Target, an acyl-CoA thioesterase domain-containing protein from an unclassified Rhodococcus (possibly a single domain of it): MDDDTVVDAPIRRFWFRAEPLGHSAPQNLHRAIVAFASDRSLLPVIAKTRGDLGSAGEQKVASVDHALWFHQDVQIGEWLLYVQDSPHSAARGLGTARGLIYSCTGDLIATVTQQGFRQ

Starting binder, a nanobody of 121 residues: QVQLVESGGGLVQAGGSLRLSCAASGFTFSILVEYWYRQAPGKEREWVAAIFSRGGSTRYADSVKGRFTISRDNAKNTVYLQMNSLKPEDTAVYYCNVLAYANKYFLKHYWGQGTQVTVSA

Computed backbone of the complex, before any changes:
């Protein structure tokens, strides 16, 4: 059965938000918070895609870089859906994670890429 | 128990300087960003400055750019707000705030009690 190899790239997805920042918070503060928050959770998808997580689920992966493009304005006080996968991963060395961040109405807010180094 | 303790407020003449401190303790969750907010009498609380825990990137409200500087001493778990060229309009209660993960899905504000800054003409 080969259908699994076509559709089985692991996908991690979850909703996230912050408490509202208040009316005075500018868009660049919202974007900065999203950028930093998106960095935190992305590396585990590299290990999950490889299927080689350690027994307690621990992984020693360090971020090498993190890139993010905003396609439109964001409100960190609203629920955002982060959809992650890893299009390239090796048992050791560099792996790539990517993410898509959607608003609660389904609009694509941002595209994220990150490389991690596994030792 | 999460605690944020502000200090350094007081009375100062216009054109003067003050340095506010915020000591953080009791956080078992990762802190994403630390803020200063202020609230003048009869006004809504407004954001003043932010510093991100990783990398130390900073952001400022337009009304304070060039006059205020936010910084962090990681060894002391303390955030500072250096306020220079103070104006009467800067008179407010200044609040330390931390945005930290309550769980992996939700970032929550944690507030200090505030410190009064009064700038006399």
């Amino acid at each position: 059965m080969d259908d699994d190899t076509v559709v089985d790239a692991p996908i991690r997805r979850f909703w996230f938000r912050a408490e509202p920042l208040g009316h005075s918070a500018p868009q660049n503060l919202h974007r900065a918070i999203v950028a930093f928050a998106s960095d935190r959770s992305l590396l585990p998808v590299i290990a999950k895609t490889r299927g080689d997580l350690g027994s307690a689920g621990e992984q020693k992966v360090a971020s090498v870089d993190h890139a993010l493009w905003f396609h439109q304005d964001v409100q960190i006080g609203e629920w955002l859906l982060y959809v992650q996968d890893s299009p390239h991963s090796a048992a050791r060395g560099l792996g790539t994670a990517r993410g898509l961040i959607y608003s609660c109405t389904g609009d694509l807010i941002a595209t994220v890429t990150q490389q991690g180094f596994r030792q | 128990q999460v605690q944020l303790v502000e200090s350094g407020g007081g009375l100062v003449q216009a054109g003067g300087s003050l340095r506010l401190s915020c000591a953080a303790s009791g956080f078992t969750f990762s802190i994403l960003v630390e803020y200063w907010y202020r609230q003048a009498p009869g006004k809504e609380r407004e954001w003043v400055a932010a510093i991100f825990s990783r990398g130390g990137s900073t952001r400022y409200a337009d009304s304070v750019k060039g006059r205020f500087t936010i910084s962090r001493d990681n060894a002391k778990n303390t955030v500072y707000l250096q306020m220079n060229s103070l104006k009467p309009e800067d008179t407010a209660v200044y609040y330390c705030n931390v945005l930290a993960y309550a769980n992996k899905y939700f970032l929550k504000h944690y507030w200090g009690q505030g410190t009064q800054v009064t700038v006399s003409a």

The site combined a strand, a loop and a helical face. The binder's CDR3 paired its backbone with the target's strand and following loop at Arg17 and Glu19, and its framework met that loop from Leu21 to Pro26. CDR1 and CDR2 covered target Leu29, Ala32, Ile33, Phe36 and Ala37, a hydrophobic helical patch bordered by Asp39 and Arg40. Numbering is sequential along each chain and follows no antibody scheme.

Nothing was measured in a lab: the structures were predicted, and each effect was judged from the computed interface. Each mutant was compared with its parent, the best design up to that point.

A quick pass on leucine 32 to phenylalanine with tyrosine 101 to leucine suggested a large loss of predicted binding. In the parent, Leu32 rested on target Phe36 and Ala37, and Tyr101 lay against target Arg40. The mutant could not be placed reliably, so neither edit could be singled out, and both were dropped.

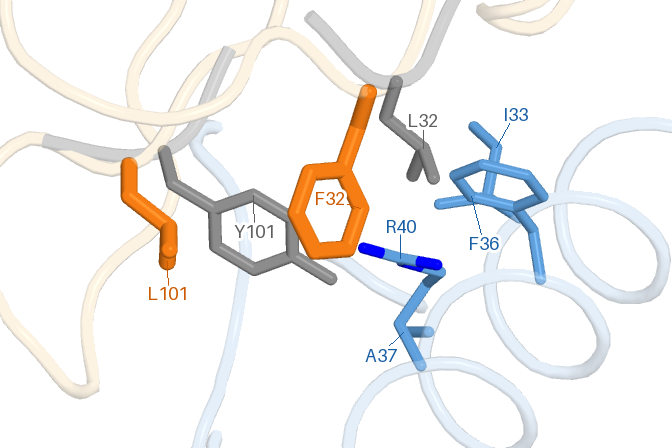
Leucine 32 to phenylalanine and tyrosine 101 to leucine, with old side chains gray, new ones orange, and target Ile33, Phe36, Ala37 and Arg40 blue. Only one of the repeated predictions is pictured each time, with dashes for its possible hydrogen bonds; a bond that most other predictions lack is treated as absent in the text.

Serine 30 to alanine, arginine 54 to glutamate and tyrosine 101 to glutamate greatly weakened modelled binding. Binder Arg54 had formed a salt bridge with target Asp39, while Ser30 only grazed target Arg40. No dependable pose emerged, but a glutamate at 54 would plausibly have turned attraction to Asp39 into repulsion.

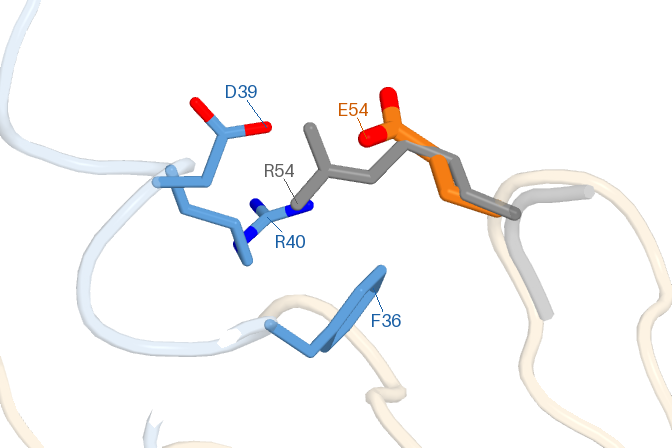
Arginine 54 to glutamate beside target Phe36, Asp39 and Arg40.

Under tyrosine 35 to serine, leucine 99 to tryptophan and phenylalanine 106 to histidine, predicted affinity fell steeply. Binder Tyr35 had covered target Leu29, Leu99 target Ala18 and Ile33, and Phe106 target Arg17 and Glu19. Lost packing at 35 or crowding at 99 could have been responsible, though the new pose was too uncertain to tell.

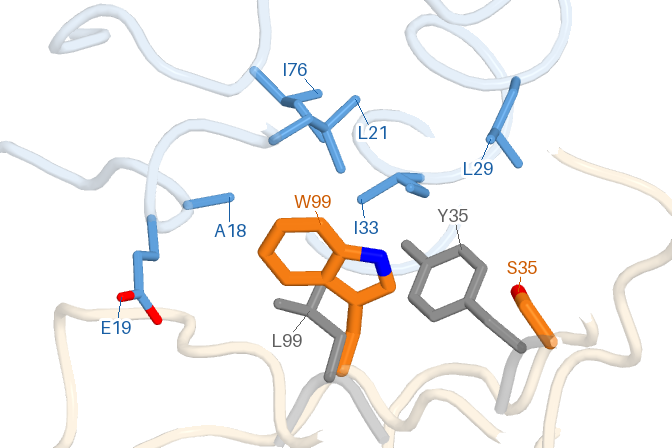
Leucine 99 to tryptophan and tyrosine 35 to serine among target Ala18, Leu21, Leu29 and Ile33.

Serine 30 to threonine with leucine 107 to arginine seemed to hurt computed binding badly, leaving no trustworthy pose. Binder Leu107 had made backbone hydrogen bonds with target Arg17 and Glu19, its side chain against Ala18. That nonpolar spot probably had little tolerance for a long, charged residue.

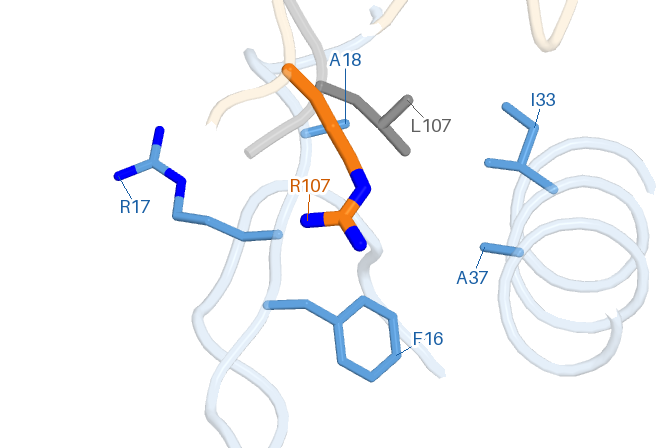
Leucine 107 to arginine, overlaid on the parent's pose, near target Phe16, Ala18 and Ile33.

Arginine 54 to methionine, tyrosine 101 to glutamine and phenylalanine 106 to aspartate were predicted to weaken binding severely. Together they removed the charge paired with target Asp39, took a ring away from target Arg40 and put an acid where Phe106 had met target Glu19. Without a settled pose, any of these remained a possible cause.

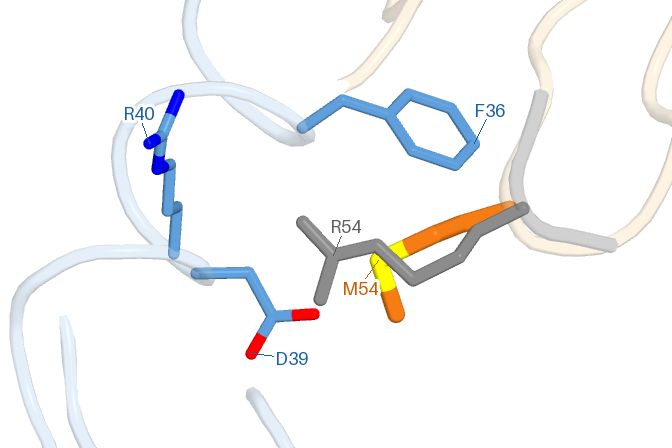
Arginine 54 to methionine, overlaid on the parent's pose, near target Phe36, Asp39 and Arg40.

With tyrosine 105 to serine and phenylalanine 106 to tyrosine, modelled affinity moved upward, and this mutant became the parent. Binder Ser105 gave up the ring's contact with target Phe14 but hydrogen-bonded to the backbone of target Trp15, keeping the main-chain pairing with Arg17. Binder Tyr106 still lay over target Arg17 and Glu19. A short polar side chain may have secured the strand edge better, although the framework also traded hydrogen bonds for packing along the target's loop.

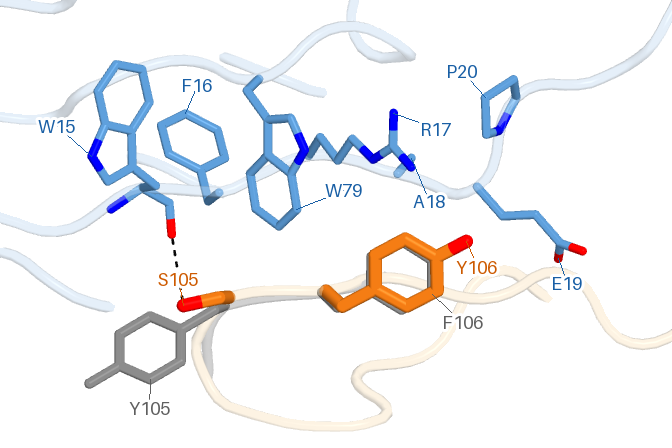
Tyrosine 105 to serine and phenylalanine 106 to tyrosine along target Trp15 to Pro20, with Trp79.

A quick pass on serine 30 to tyrosine with phenylalanine 52 to tryptophan indicated much poorer predicted binding. Binder Phe52 had nestled against target Ala32, Ile33 and Phe36, whereas Ser30 sat at the margin. The larger ring at 52 may have fitted the helix poorly, but there was no reliable pose to confirm it.

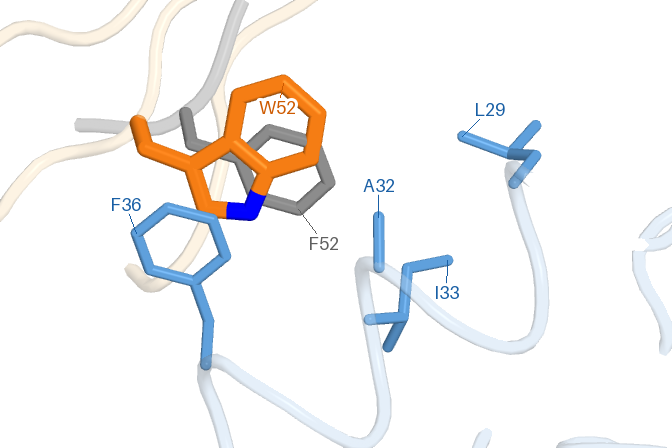
Phenylalanine 52 to tryptophan against target Leu29, Ala32, Ile33 and Phe36.

Tyrosine 101 to tryptophan strengthened predicted binding and was carried forward. The indole kept the contact with target Arg40 and also reached target Phe16 and Ala37, while a like-charge approach between binder Lys104 and target Arg12 disappeared. A broad aromatic face can lie along an arginine and cover nonpolar neighbours too, which probably explained the gain.

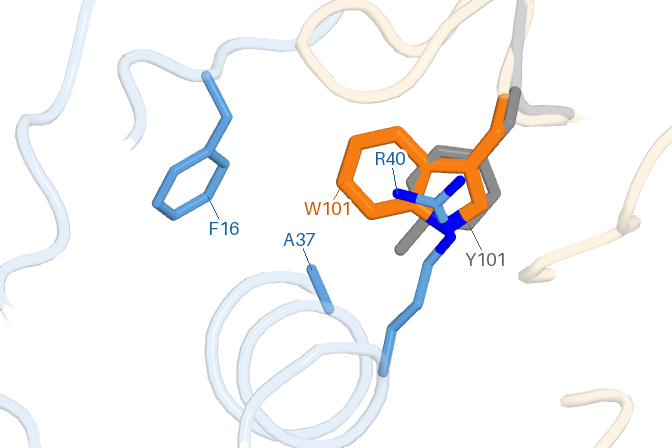
Tyrosine 101 to tryptophan among target Phe16, Ala37 and Arg40.

Under serine 30 to glycine and serine 105 to tyrosine, computed affinity moved downward. Position 30 had no lasting target contact either way. The restored tyrosine regained target Phe14 but lost the hydrogen bond to target Trp15, and binder Trp101 slipped off target Phe16. This supported keeping Ser105, although the glycine could also have loosened CDR1.

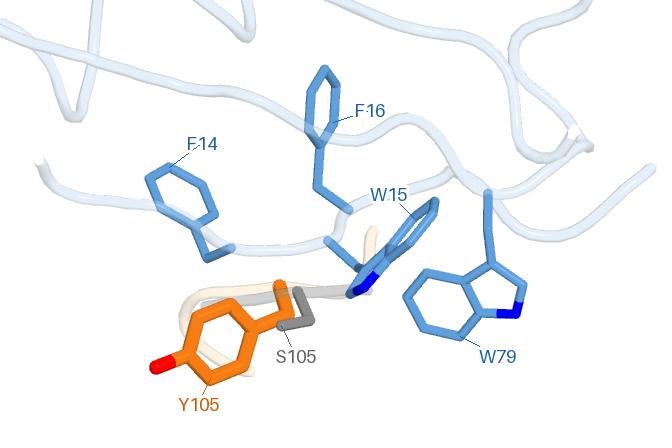
Serine 105 to tyrosine beside target Phe14, Trp15, Phe16 and Trp79.

Leucine 32 to asparagine with serine 57 to threonine seemed to hurt modelled binding. Binder Asn32 merely brushed target Phe36, where leucine had covered both Phe36 and Ala37, and Thr57 lost the serine's contact with the same ring. Both edits thinned the cover on the hydrophobic helix, the likely source of the loss.

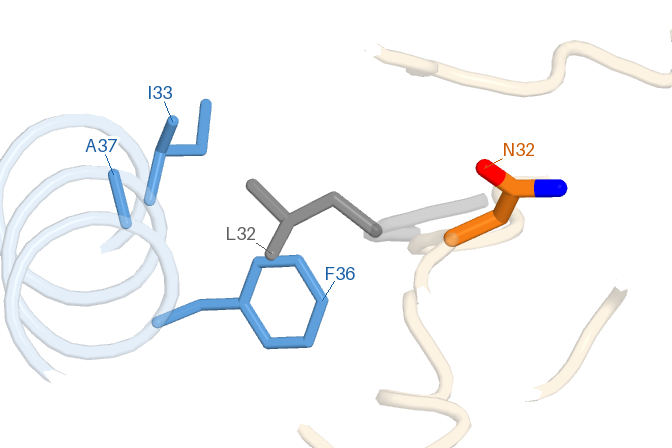
Leucine 32 to asparagine near target Ile33, Phe36 and Ala37.

Arginine 54 to lysine with lysine 104 to proline left predicted binding about unchanged. Binder Lys54 preserved both the packing against target Phe36 and the salt bridge with target Asp39. Binder Pro104 gained a backbone hydrogen bond to target Arg40 without evident benefit, and the parent was kept.

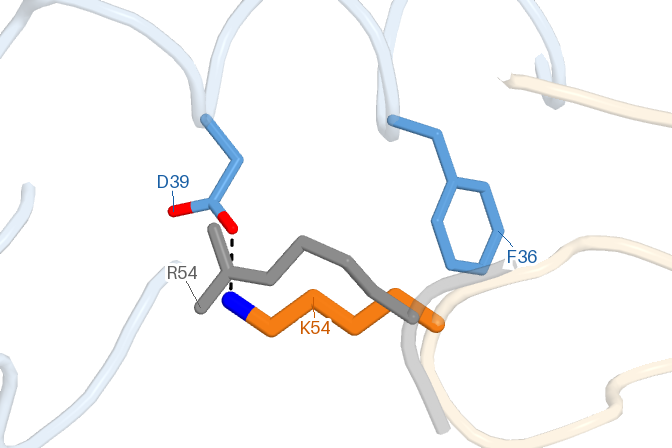
Arginine 54 to lysine beside target Phe36 and Asp39.

Under arginine 54 to lysine alone, expected affinity hardly moved, and the edit was not adopted here. The lysine again lay on target Phe36 and paired with Asp39, suggesting that either long, positive side chain could serve.

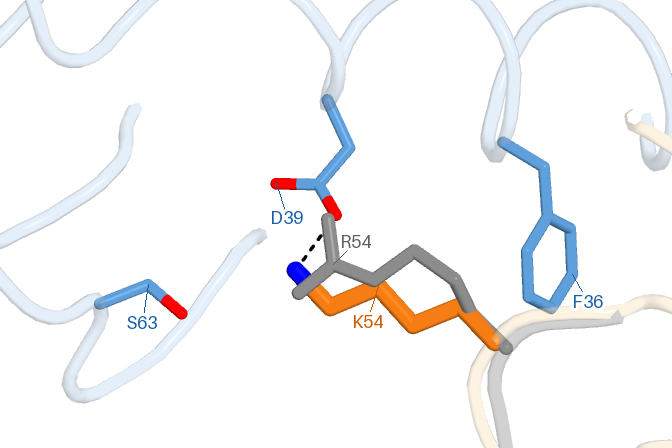
Arginine 54 to lysine with target Phe36, Asp39 and Ser63.

A quick pass on lysine 104 to proline alone came out neutral for predicted binding, so the parent stayed. The lysine had only skimmed target Phe14, and the proline skimmed Phe14 and Arg40, as befitted a side chain on the periphery.

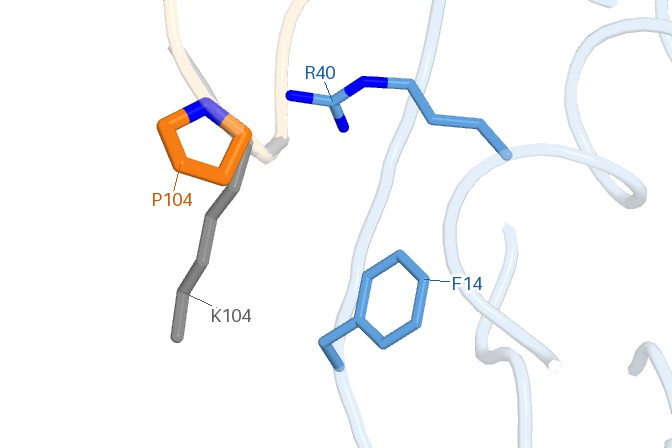
Lysine 104 to proline near target Phe14 and Arg40.

Arginine 54 to tyrosine, leucine 99 to arginine and tyrosine 106 to glycine sharply weakened computed binding. The edits removed the salt bridge partner of target Asp39, introduced a charge where leucine had met target Ala18 and Ile33, and stripped the ring from target Arg17 and Glu19. The resulting complex was too doubtful to separate these possible costs.

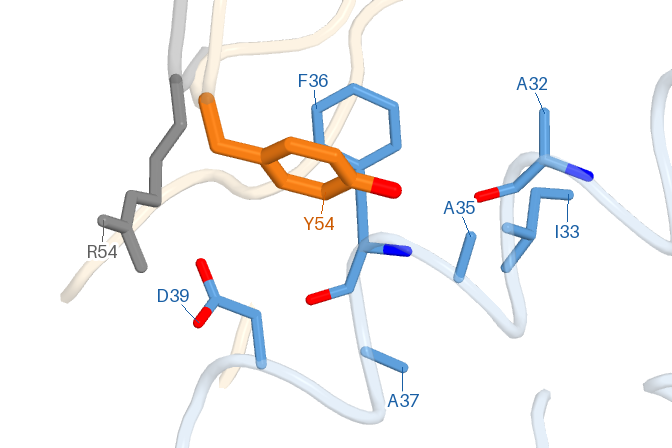
Arginine 54 to tyrosine, overlaid on the parent's pose, near target Ala35, Phe36 and Asp39.

With serine 57 to valine, arginine 59 to valine and leucine 107 to phenylalanine, predicted affinity dropped far below the parent's. Binder Ser57 had leaned on target Phe36, and Arg59 scarcely reached target Ala32. No credible pose was found, but a bulky ring at 107 might have crowded target Ala18 and disturbed the backbone pairing on either side.

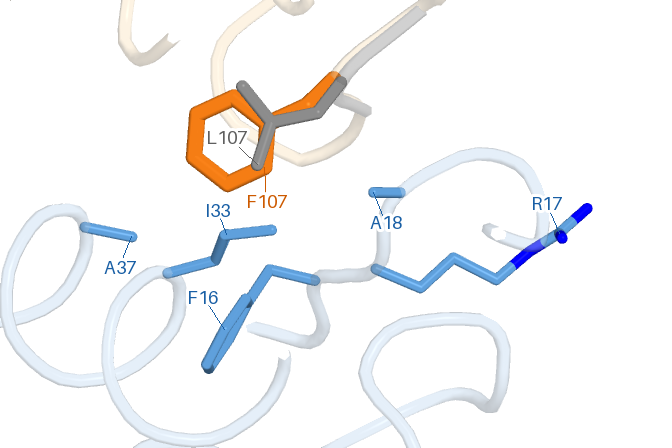
Leucine 107 to phenylalanine among target Phe16, Arg17, Ala18, Ile33 and Ala37.

Arginine 54 to lysine, leucine 99 to glycine and histidine 109 to glutamine seemed to help modelled binding, and all three passed into the parent. Binder Lys54 kept its salt bridge, and Gln109 held on to target Glu19 while losing Leu21. Binder Gly99 surrendered target Ala18 and Ile33, and Trp101 lost target Phe16. In return, binder Tyr35 reached target Ile33 and binder Glu44 hydrogen-bonded to target His23. Removing bulk at 99 may have let the surfaces settle differently, but the contacts did not clearly explain the gain, and no single edit could be credited.

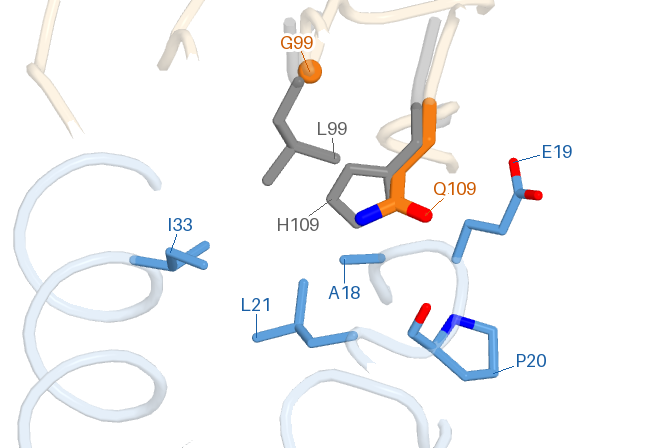
Histidine 109 to glutamine and leucine 99 to glycine beside target Ala18 to Leu21 and Ile33.

Tyrosine 35 to threonine weakened predicted binding. The tyrosine had spanned target Leu21, Leu29 and Ile33, bridging loop and helix, and threonine was apparently too short to reach them. Binder Leu32 and Tyr37 also lost some packing, and new contacts from binder Phe52 and Gln109 did not compensate.

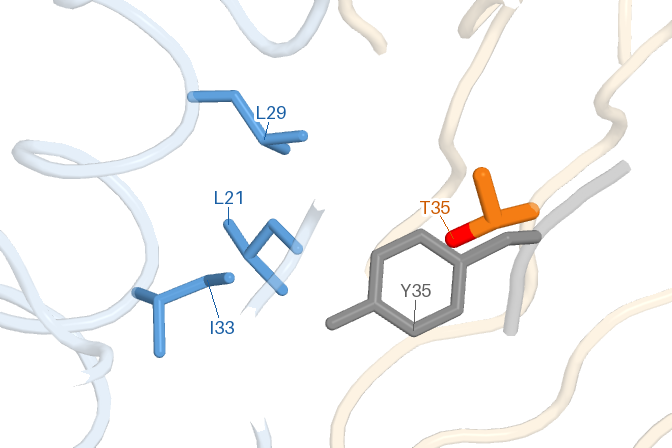
Tyrosine 35 to threonine facing target Leu21, Leu29 and Ile33.

Under phenylalanine 52 to tryptophan, lysine 54 to methionine and tryptophan 101 to phenylalanine, computed affinity fell a long way. Binder Trp52 added target Leu29 to its contacts, and Phe101 still met target Ala37 and Arg40. Binder Met54, however, lost the salt bridge to target Asp39 and most of its hold on target Phe36, which binder Ser57 also left. The missing charge was a plausible cause, though either ring swap could have contributed.

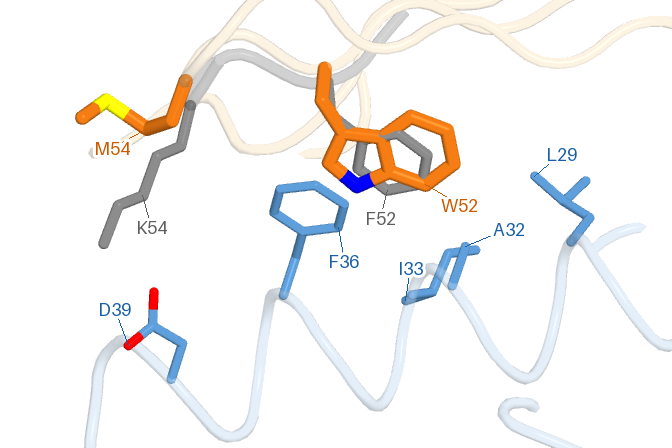
Phenylalanine 52 to tryptophan and lysine 54 to methionine along target Leu29, Ala32, Ile33, Phe36 and Asp39.

A quick pass on lysine 54 to arginine, serine 105 to asparagine and glutamine 109 to alanine showed little change in predicted binding, and the parent stood. Binder Arg54 paired with target Asp39, Asn105 reproduced the hydrogen bonds to target Trp15 and Arg17, and Ala109 kept the backbone bond to target Glu19. Preserving these polar links apparently mattered more than the packing lost on target Phe36, Ala37 and Trp79.

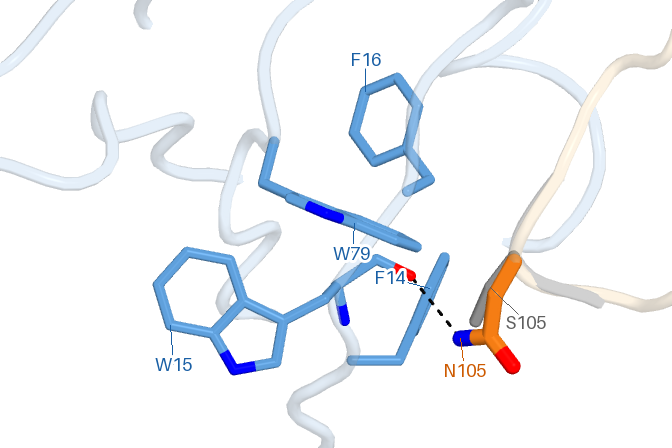
Serine 105 to asparagine beside target Phe14, Trp15, Phe16 and Trp79.

The best design overall differed from the start by Lys54, Gly99, Trp101, Ser105, Tyr106 and Gln109. Its interface was modelled with confidence, and it was predicted to bind far better than the starting nanobody.

Its sequence: QVQLVESGGGLVQAGGSLRLSCAASGFTFSILVEYWYRQAPGKEREWVAAIFSKGGSTRYADSVKGRFTISRDNAKNTVYLQMNSLKPEDTAVYYCNVGAWANKSYLKQYWGQGTQVTVSA

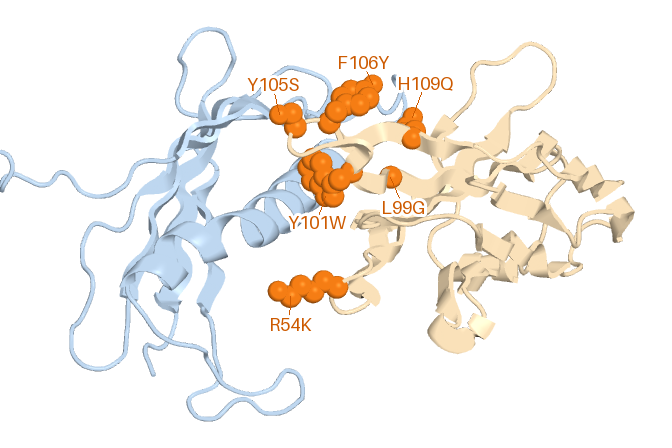
The whole final complex, with the target pale blue, the binder pale orange and the side chains that differ from the start as orange spheres.

On the target's helical face, the predictions favored nonpolar cover from binder Leu32, Tyr35 and Phe52, with Ser57 alongside and tryptophan at 101 against target Ala37 and Arg40. They also favored a positive charge at binder 54 opposite target Asp39, with lysine and arginine doing about equally well.

Along the strand, they favored intact backbone bonds from binder 105, 107 and 109 to target Arg17 and Glu19. These went with a small polar residue at 105 that could bond to target Trp15, an aromatic ring at 106 and leucine at 107. Binder 104 and 109 tolerated other side chains, and 99 needed none.

The predictions argued against shortening binder Tyr35 or uncovering target Phe36. Removing the positive charge at 54, enlarging 52, and placing a large ring or an arginine at 99 or 107 also looked best avoided, although those changes were only seen in combination with other edits.